Scientist: The target is a NIPSNAP domain-containing protein from a Chloroflexota bacterium: MIAVMVTQVRIYTVNGGMLDSWIKHFNEKIVPTSAKYGVRVVGAWVNRPQNEFIWVRTFENEDTLKKYEESPERAAYLPVNRQHLAKTEVRNVEEALLALA

The starting nanobody, numbered sequentially along its chain, is: QVQLQESGGGLVQAGGSLRLSCAASGRTYLLNLVGWFRQAPGKEREFVAAINRDEGSTYDADSVKGRFAISRDNAKNTVYLQMNSLKPEDTAVYYCAARESYTEDDITGGYDYWGQGTQVTVSS

Folding the sequences together gives this model.
Amino acid sequence: MIAVMVTQVRIYTVNGGMLDSWIKHFNEKIVPTSAKYGVRVVGAWVNRPQNEFIWVRTFENEDTLKKYEESPERAAYLPVNRQHLAKTEVRNVEEALLALA
Amino acid sequence: QVQLQESGGGLVQAGGSLRLSCAASGRTYLLNLVGWFRQAPGKEREFVAAINRDEGSTYDADSVKGRFAISRDNAKNTVYLQMNSLKPEDTAVYYCAARESYTEDDITGGYDYWGQGTQVTVSS
């Protein structure tokens, strides 16, 4: 049975002067918590002139996402996210890099 | 596919309260913003309130601010609209709507999924 992955592009505008603090927080809290609950971080990038942080995550199904979303670790770091982030955008995306048959 | 089903509408006297429910089913993990709209006879459909998935940030139309409160139960895939201090002007069909995208710049448009609507009638 092939798992159907859900992939999201997440685009954050970080508050002025807080991009390096955000990168530290992301790597120390968000990445390990994501991994613990089966939410894979595909990549993360910054656009420093615009104070943007862009990342992609993927997860298998509803149960995976719900367990992550309800986790005590996520609840604990949400206030820190609010302190750093001025704007958020989320898009569900489909794989477009096709495997050769 | 996502399906939305509203419930909780009815007849209520001015000053009263109702709570609307919107139960989501199907691939609900695709939804990043859920909202309520309403349409009175002869008027355009208007935005009432919305709640995002990540932080549970809420957005209210000015006409209902302080009287209506949107909330969410993630375990039940259900979003609620608590309507207090109801006025005859709140009489409308209320629609639950949801979309897969989220941006704070536009929370009133681009909804992908719509429920059938539930009637709320507020008498004087």

Colleague: All structures and binding effects here are inferred by computation, not observed in experiments.

Scientist: How would you describe the impact of the nanobody mutation Tyr29Lys, in CDR1, on binding?

Colleague: Strongly negative, most likely. The binder's Tyr29 rests against target Val6 and Glu62, whereas the mutant has no reliable bound model. Lysine might seem a natural partner for glutamate, but burying its charge beside a valine may cost more than the pairing returns.

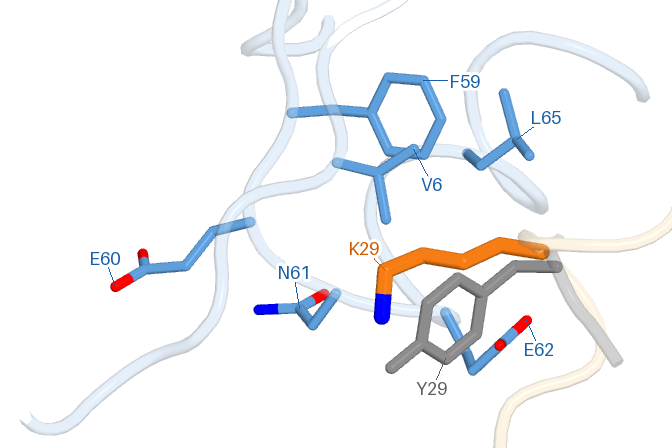
Tyr29Lys, with the old side chain gray, the new one orange, and target residues including Val6 and Glu62 blue. Each close-up shows one of several predicted models, with close polar atoms joined by dashes; a bond that most other predictions lack is treated as absent in the text.

Scientist: Can a mutant with Leu30Ser in CDR1, plus Ser101Phe and Tyr102Ile in CDR3, out-bind the running best, still the starting design?

Colleague: No, it is predicted to fall far short. Originally, binder Leu30 makes a backbone hydrogen bond to target Asn92, Ser101 grazes target Val90, and Tyr102 lies on target Thr88 and Val90, pairing backbones with the latter. The mutant cannot be placed with confidence, and no single mutation can be blamed.

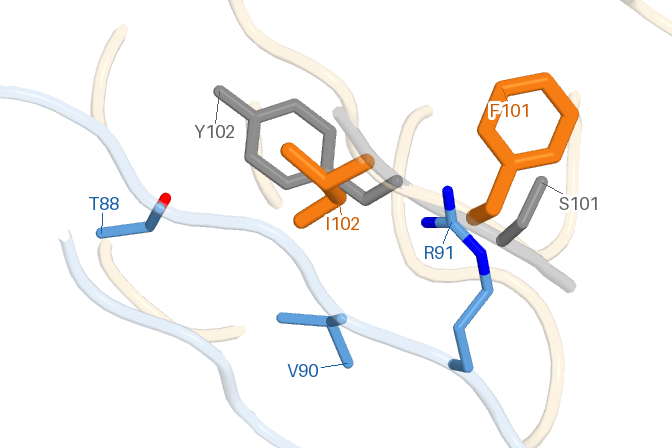
Tyr102Ile and Ser101Phe beside target Thr88, Val90 and Arg91.

Scientist: Where does the Tyr102Arg mutant stand relative to the running best?

Colleague: Behind it, by prediction. Arginine keeps the backbone bond with target Val90 but loses the ring's packing on Thr88 and Val90. Binder Arg53 also stops packing against target Glu69, and binder Glu104 loses its hydrogen bond to target Thr88. A flexible, charged side chain probably covers this strand less well than a ring.

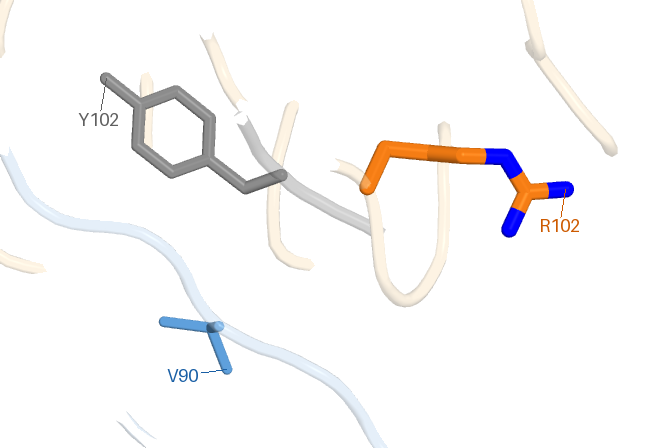
Tyr102Arg near target Val90, with the old binder laid onto the new pose.

Scientist: Is a mutant with Thr28Glu in CDR1 and Asp54Arg in CDR2 a tighter or a looser binder than the running best?

Colleague: Much looser, as modelled, with no dependable pose. Binder Thr28 only brushes target Glu62, while binder Asp54 forms a salt bridge with target Arg10 and a backbone hydrogen bond to target Arg74. Both mutations could bring like charges together, so either may contribute.

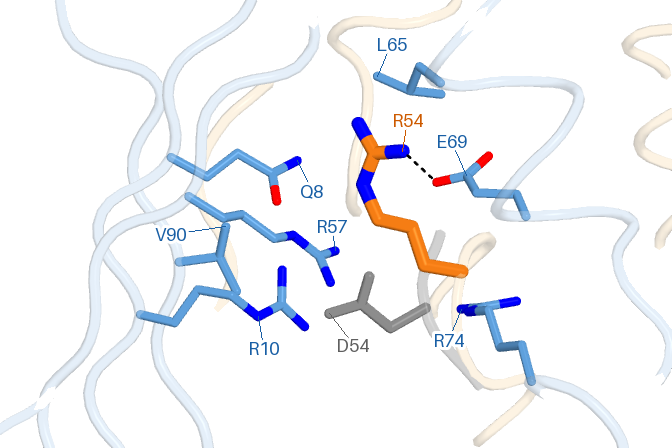
Asp54Arg among target residues including Arg10, Glu69 and Arg74.

Scientist: Would you classify binding with Ser101Phe and Thr103Val, both in CDR3, as increased, decreased or unchanged?

Colleague: Increased, in the predictions, making this the running best. Binder Phe101 lies against target Arg91, where a ring can cover the long side chain, and Val103 keeps threonine's contact with target Glu89. The binder gains backbone hydrogen bonds from Glu100 to target Asn92 and from Glu104 to target Thr88, and its Tyr29 reaches target Val4, though its Asn32 and Arg53 lose packing. Together, the mutations may seat CDR3 better along the target strand.

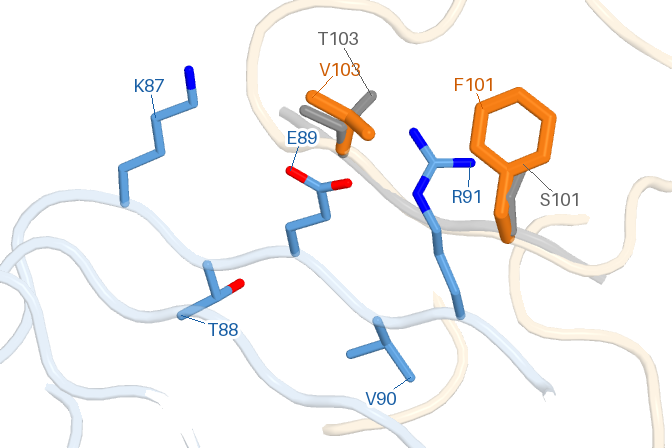
Thr103Val and Ser101Phe along target Lys87 through Arg91.

Scientist: With those carried forward, does the Leu30Phe mutant gain or lose affinity?

Colleague: It loses predicted affinity. Phenylalanine preserves the backbone hydrogen bond to target Asn92 and adds packing against that residue, so the contacts do not explain the loss.

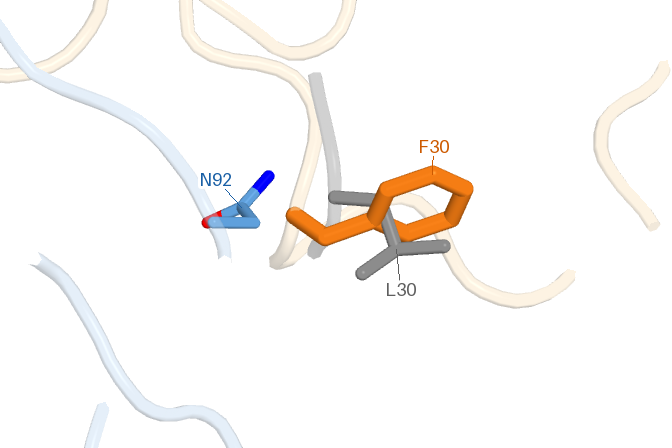
Leu30Phe beside target Asn92.

Scientist: How would you describe the impact of Tyr29Lys and Leu30Phe together?

Colleague: Very negative, the predictions suggest. In the running best, binder Tyr29 touches target Val4, Val6 and Glu62, and binder Leu30 bonds to target Asn92. No trustworthy complex emerges for the mutant, consistent with each mutation's earlier result alone.

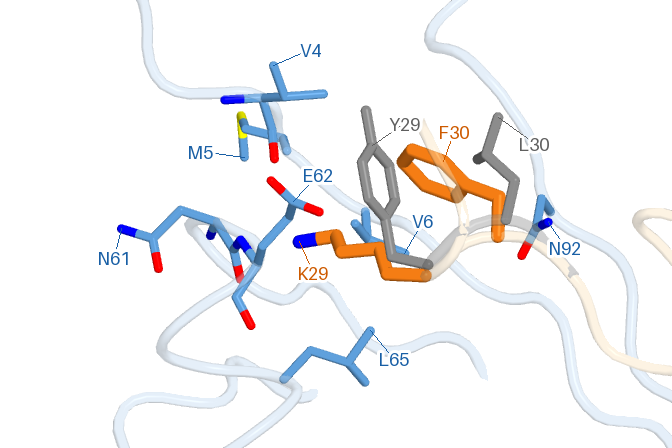
Tyr29Lys and Leu30Phe laid onto the earlier design's pose, near target Val4, Val6, Glu62 and Asn92.

Scientist: Can Tyr29Lys combined with Glu100Ile and Val103Tyr in CDR3 out-bind the running best?

Colleague: No, it is expected to fall well short, and its placement is uncertain. Besides the tyrosine's packing, it puts at risk binder Glu100's backbone bond to target Asn92 and binder Val103's contact with target Glu89. Tyr29Lys could account for the loss, so this says little about the other mutations.

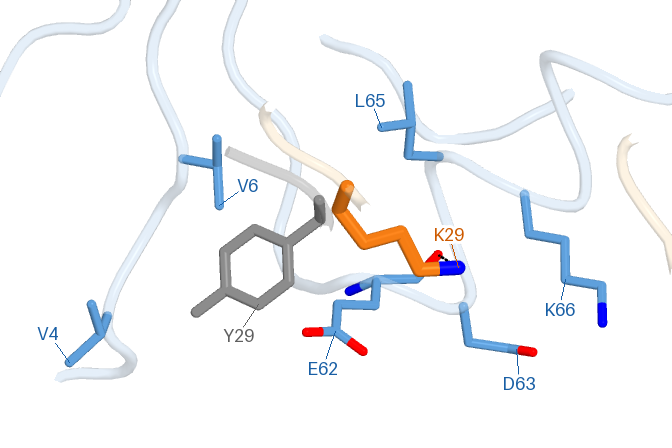
Tyr29Lys with target residues including Val4, Val6, Glu62 and Lys66.

Scientist: Where does a mutant with Tyr29Ile and, in CDR2, Arg53Lys stand?

Colleague: Far behind the running best in computed binding. Isoleucine gives up target Val4 but contacts Val6, Phe59, Glu62 and Leu65, with a backbone bond to Glu62. Binder Lys53 only skims target Leu65 and Glu69, losing arginine's salt bridge to that glutamate, and binder Asp54 now sits near the same negative charge. Lysine's shorter reach may matter, but neither mutation is isolated.

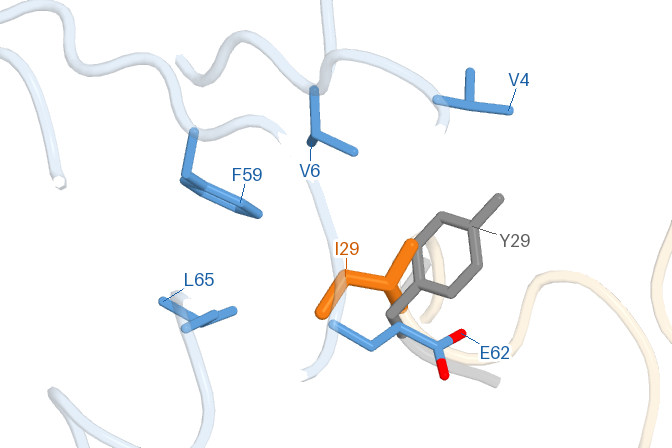
Tyr29Ile among target Val4, Val6, Phe59, Glu62 and Leu65.

Scientist: Relative to the running best, is the Tyr29Arg mutant tighter or looser?

Colleague: Far looser, by prediction. Arginine forms a salt bridge with target Glu62, hydrogen-bonds to the backbone of target Val4, and nestles against target Val6, Phe59 and Asn61. These attractive contacts do not explain the result. As with lysine, I suspect a cost for putting charge in partly nonpolar surroundings.

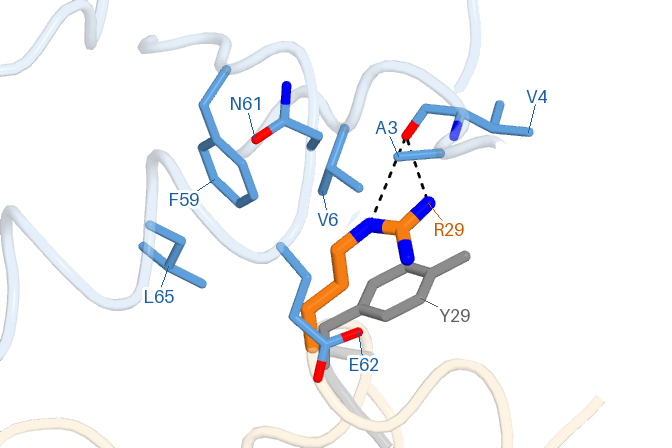
Tyr29Arg with target residues including Val4, Val6, Phe59 and Glu62.

Scientist: Is binding increased, decreased or unchanged by Tyr102Gln with Val103His?

Colleague: Greatly decreased, as computed. Glutamine keeps the backbone pairing with target Val90 and packs there, while histidine still touches target Glu89. However, the flanking backbone bonds from binder Glu100 and Glu104 to target Asn92 and Thr88 disappear. The pair may disturb the loop's alignment with the strand.

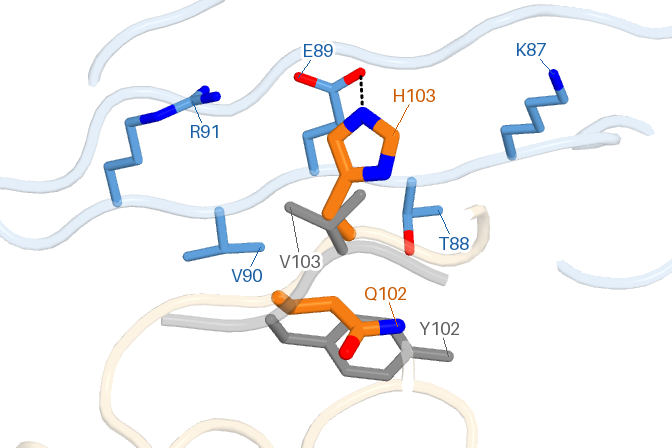
Tyr102Gln and Val103His along target Lys87 through Arg91.

Scientist: Tell me whether the mutant with Asp54Tyr and Tyr102Gly gains or loses affinity.

Colleague: It is predicted to lose a great deal, and no convincing bound arrangement appears. Tyrosine cannot replace aspartate's salt bridge with target Arg10, and glycine may loosen the backbone that pairs with target Val90. Either could be responsible.

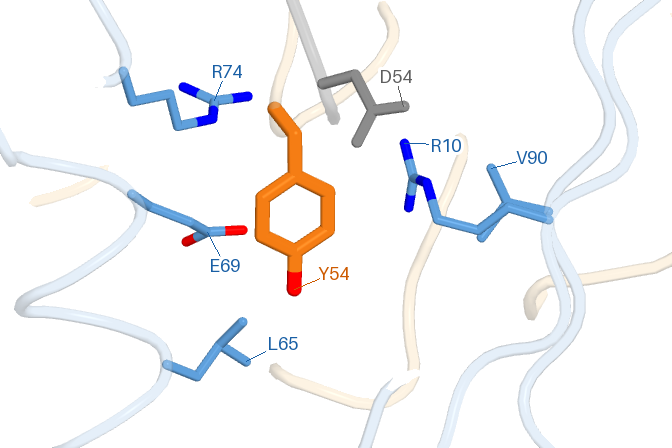
Asp54Tyr laid onto the earlier design's pose, near target Arg10, Glu69 and Arg74.

Scientist: What impact does Leu30Gln have on binding?

Colleague: A negative one, according to the modelling. The backbone bond to target Asn92 survives, and binder Asp54 even gains salt bridges with target Arg57 and Arg74. The contacts offer no clear cause, but leucine fares better here than either glutamine or phenylalanine.

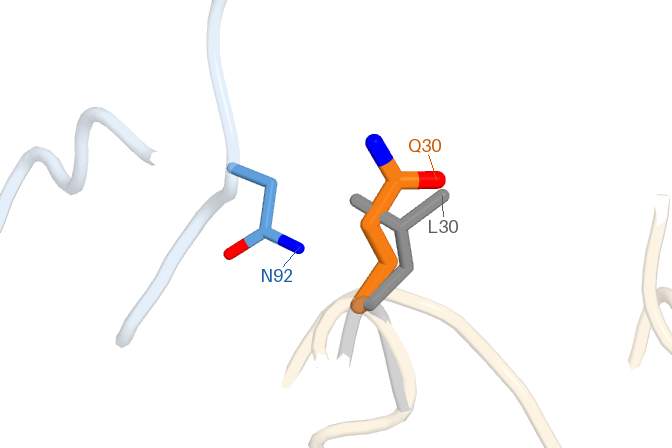
Leu30Gln next to target Asn92.

Scientist: Can the Glu104Thr mutant, in CDR3, out-bind the running best?

Colleague: Yes, it is predicted to, and it becomes the running best. Like glutamate, threonine leans on target Lys87 and hydrogen-bonds with the backbone of target Thr88. Binder Asp105 loses its salt bridge to target Lys87, so the gain is not evident from the contacts. Threonine's branched side chain favors extended backbones, which might steady the pairing.

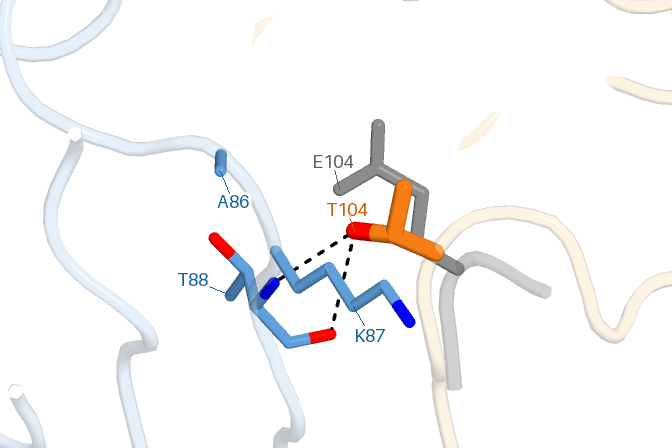
Glu104Thr beside target Ala86, Lys87 and Thr88.

Scientist: Where does a mutant adding Tyr29Ala and Val34Met in CDR1 and Ile107Val in CDR3 stand against that running best?

Colleague: Ahead in predicted binding, so all three carry forward. Alanine gives up tyrosine's contacts with target Val4 and Val6, but stays against target Glu62 and adds a backbone hydrogen bond to it. Binder Asn32 regains its contact with target Val90. Binder positions 34 and 107 have no consistent target contact before or after. A small residue may let CDR1 settle against the helix, though the other mutations could contribute indirectly.

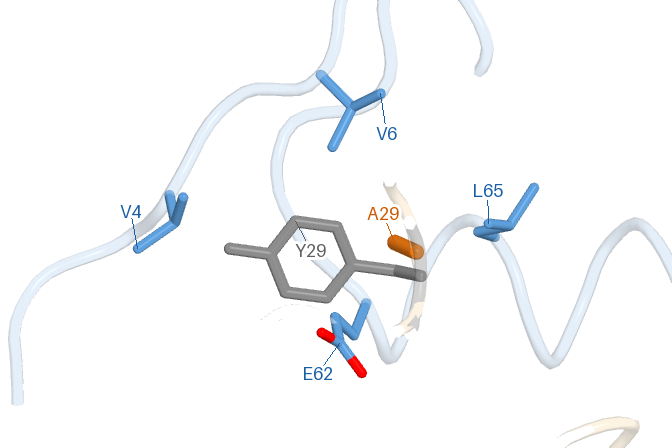
Tyr29Ala with target Val4, Val6, Glu62 and Leu65.

Scientist: Do Leu30Ile and Tyr102Asp make this running best a tighter or a looser binder?

Colleague: Much looser, as modelled, without a credible pose. Beforehand, binder Leu30 touches target Val6 and Asn92, and binder Tyr102 covers target Thr88 while pairing with target Val90. Aspartate offers little packing surface, and isoleucine branches differently from leucine, but their effects cannot be separated.

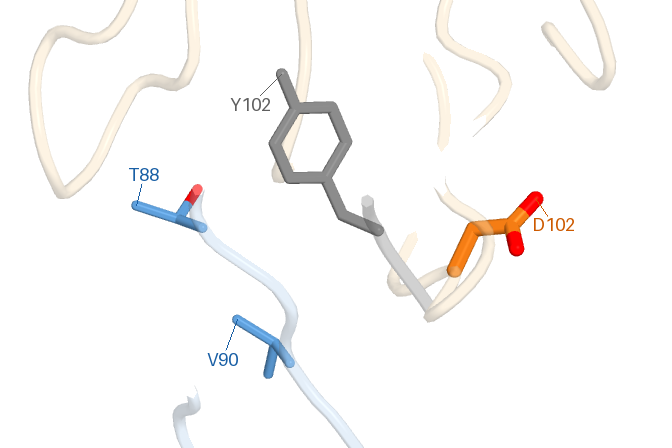
Tyr102Asp near target Thr88 and Val90.

Scientist: Classify binding after Ala29Ser as increased, decreased or unchanged.

Colleague: Essentially unchanged, by prediction, so alanine stays. Serine still sits against target Glu62, with a hydrogen bond replacing alanine's backbone one. The site appears to accept either small residue.

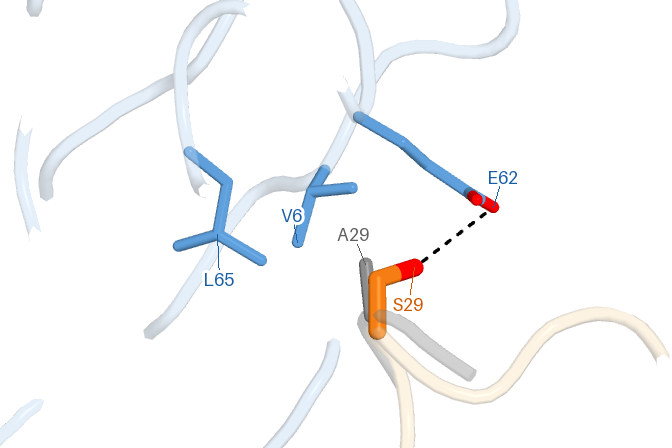
Ala29Ser beside target Val6, Glu62 and Leu65.

Scientist: Does the Asp54Asn mutant gain or lose affinity?

Colleague: It loses computed affinity. Asparagine retains the backbone bond to target Arg74 but not the salt bridge with target Arg10. Because the side chains are so similar in shape, this points to the negative charge itself being useful.

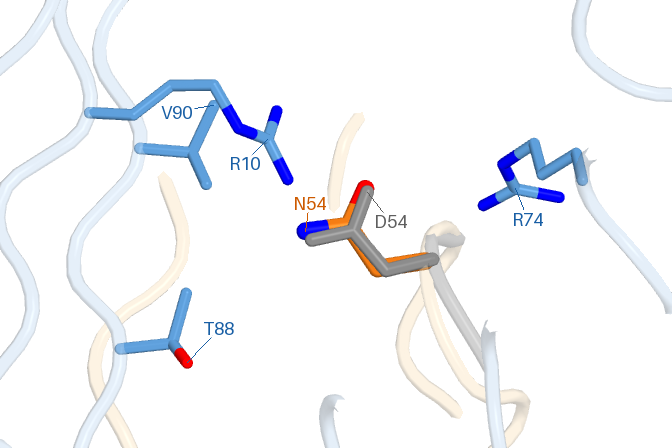
Asp54Asn with target Arg10, Arg74, Thr88 and Val90.

Scientist: Which design is best overall?

Colleague: The one carrying Tyr29Ala, Val34Met, Ser101Phe, Thr103Val, Glu104Thr and Ile107Val. It is predicted to bind far better than the start, with a confidently modelled interface: QVQLQESGGGLVQAGGSLRLSCAASGRTALLNLMGWFRQAPGKEREFVAAINRDEGSTYDADSVKGRFAISRDNAKNTVYLQMNSLKPEDTAVYYCAAREFYVTDDVTGGYDYWGQGTQVTVSS

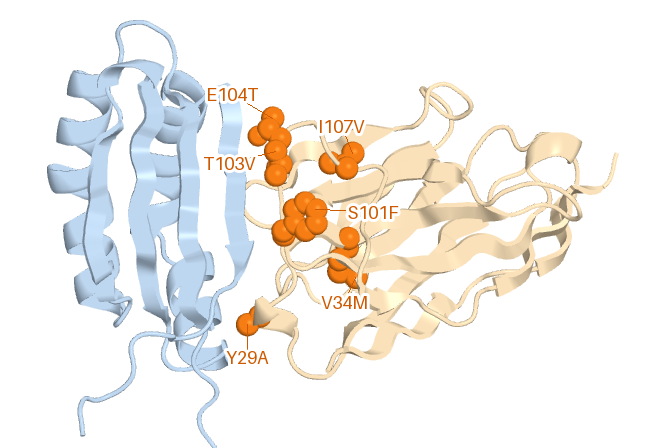
The final complex, with the target pale blue, the binder pale orange, and side chains that differ from the start as orange spheres.

Scientist: What does this target want from a binder?

Colleague: The predictions favor a CDR3 that runs along the target strand from Lys87 to Asn92, with binder Tyr102 and Thr104 pairing backbones with target Val90 and Thr88. They prefer tyrosine at binder position 102 and threonine over glutamate at 104. Binder Phe101 and Val103 help as a pair, although the phenylalanine is not among the final contacts.

In CDR2, they favor complementary charges: binder Asp54 facing target Arg10 and, less certainly, binder Arg53 facing target Glu69, which the binder's framework Lys76 also bridges. In CDR1, they favor leucine at 30 against target Val6 and Asn92, and accommodate alanine or serine at 29 beside target Glu62.

They argue against long positive side chains at binder position 29, removing the charge at 54, and replacing Leu30 or Tyr102. Extra contacts alone are a poor guide, since several mutants gain them while losing predicted affinity.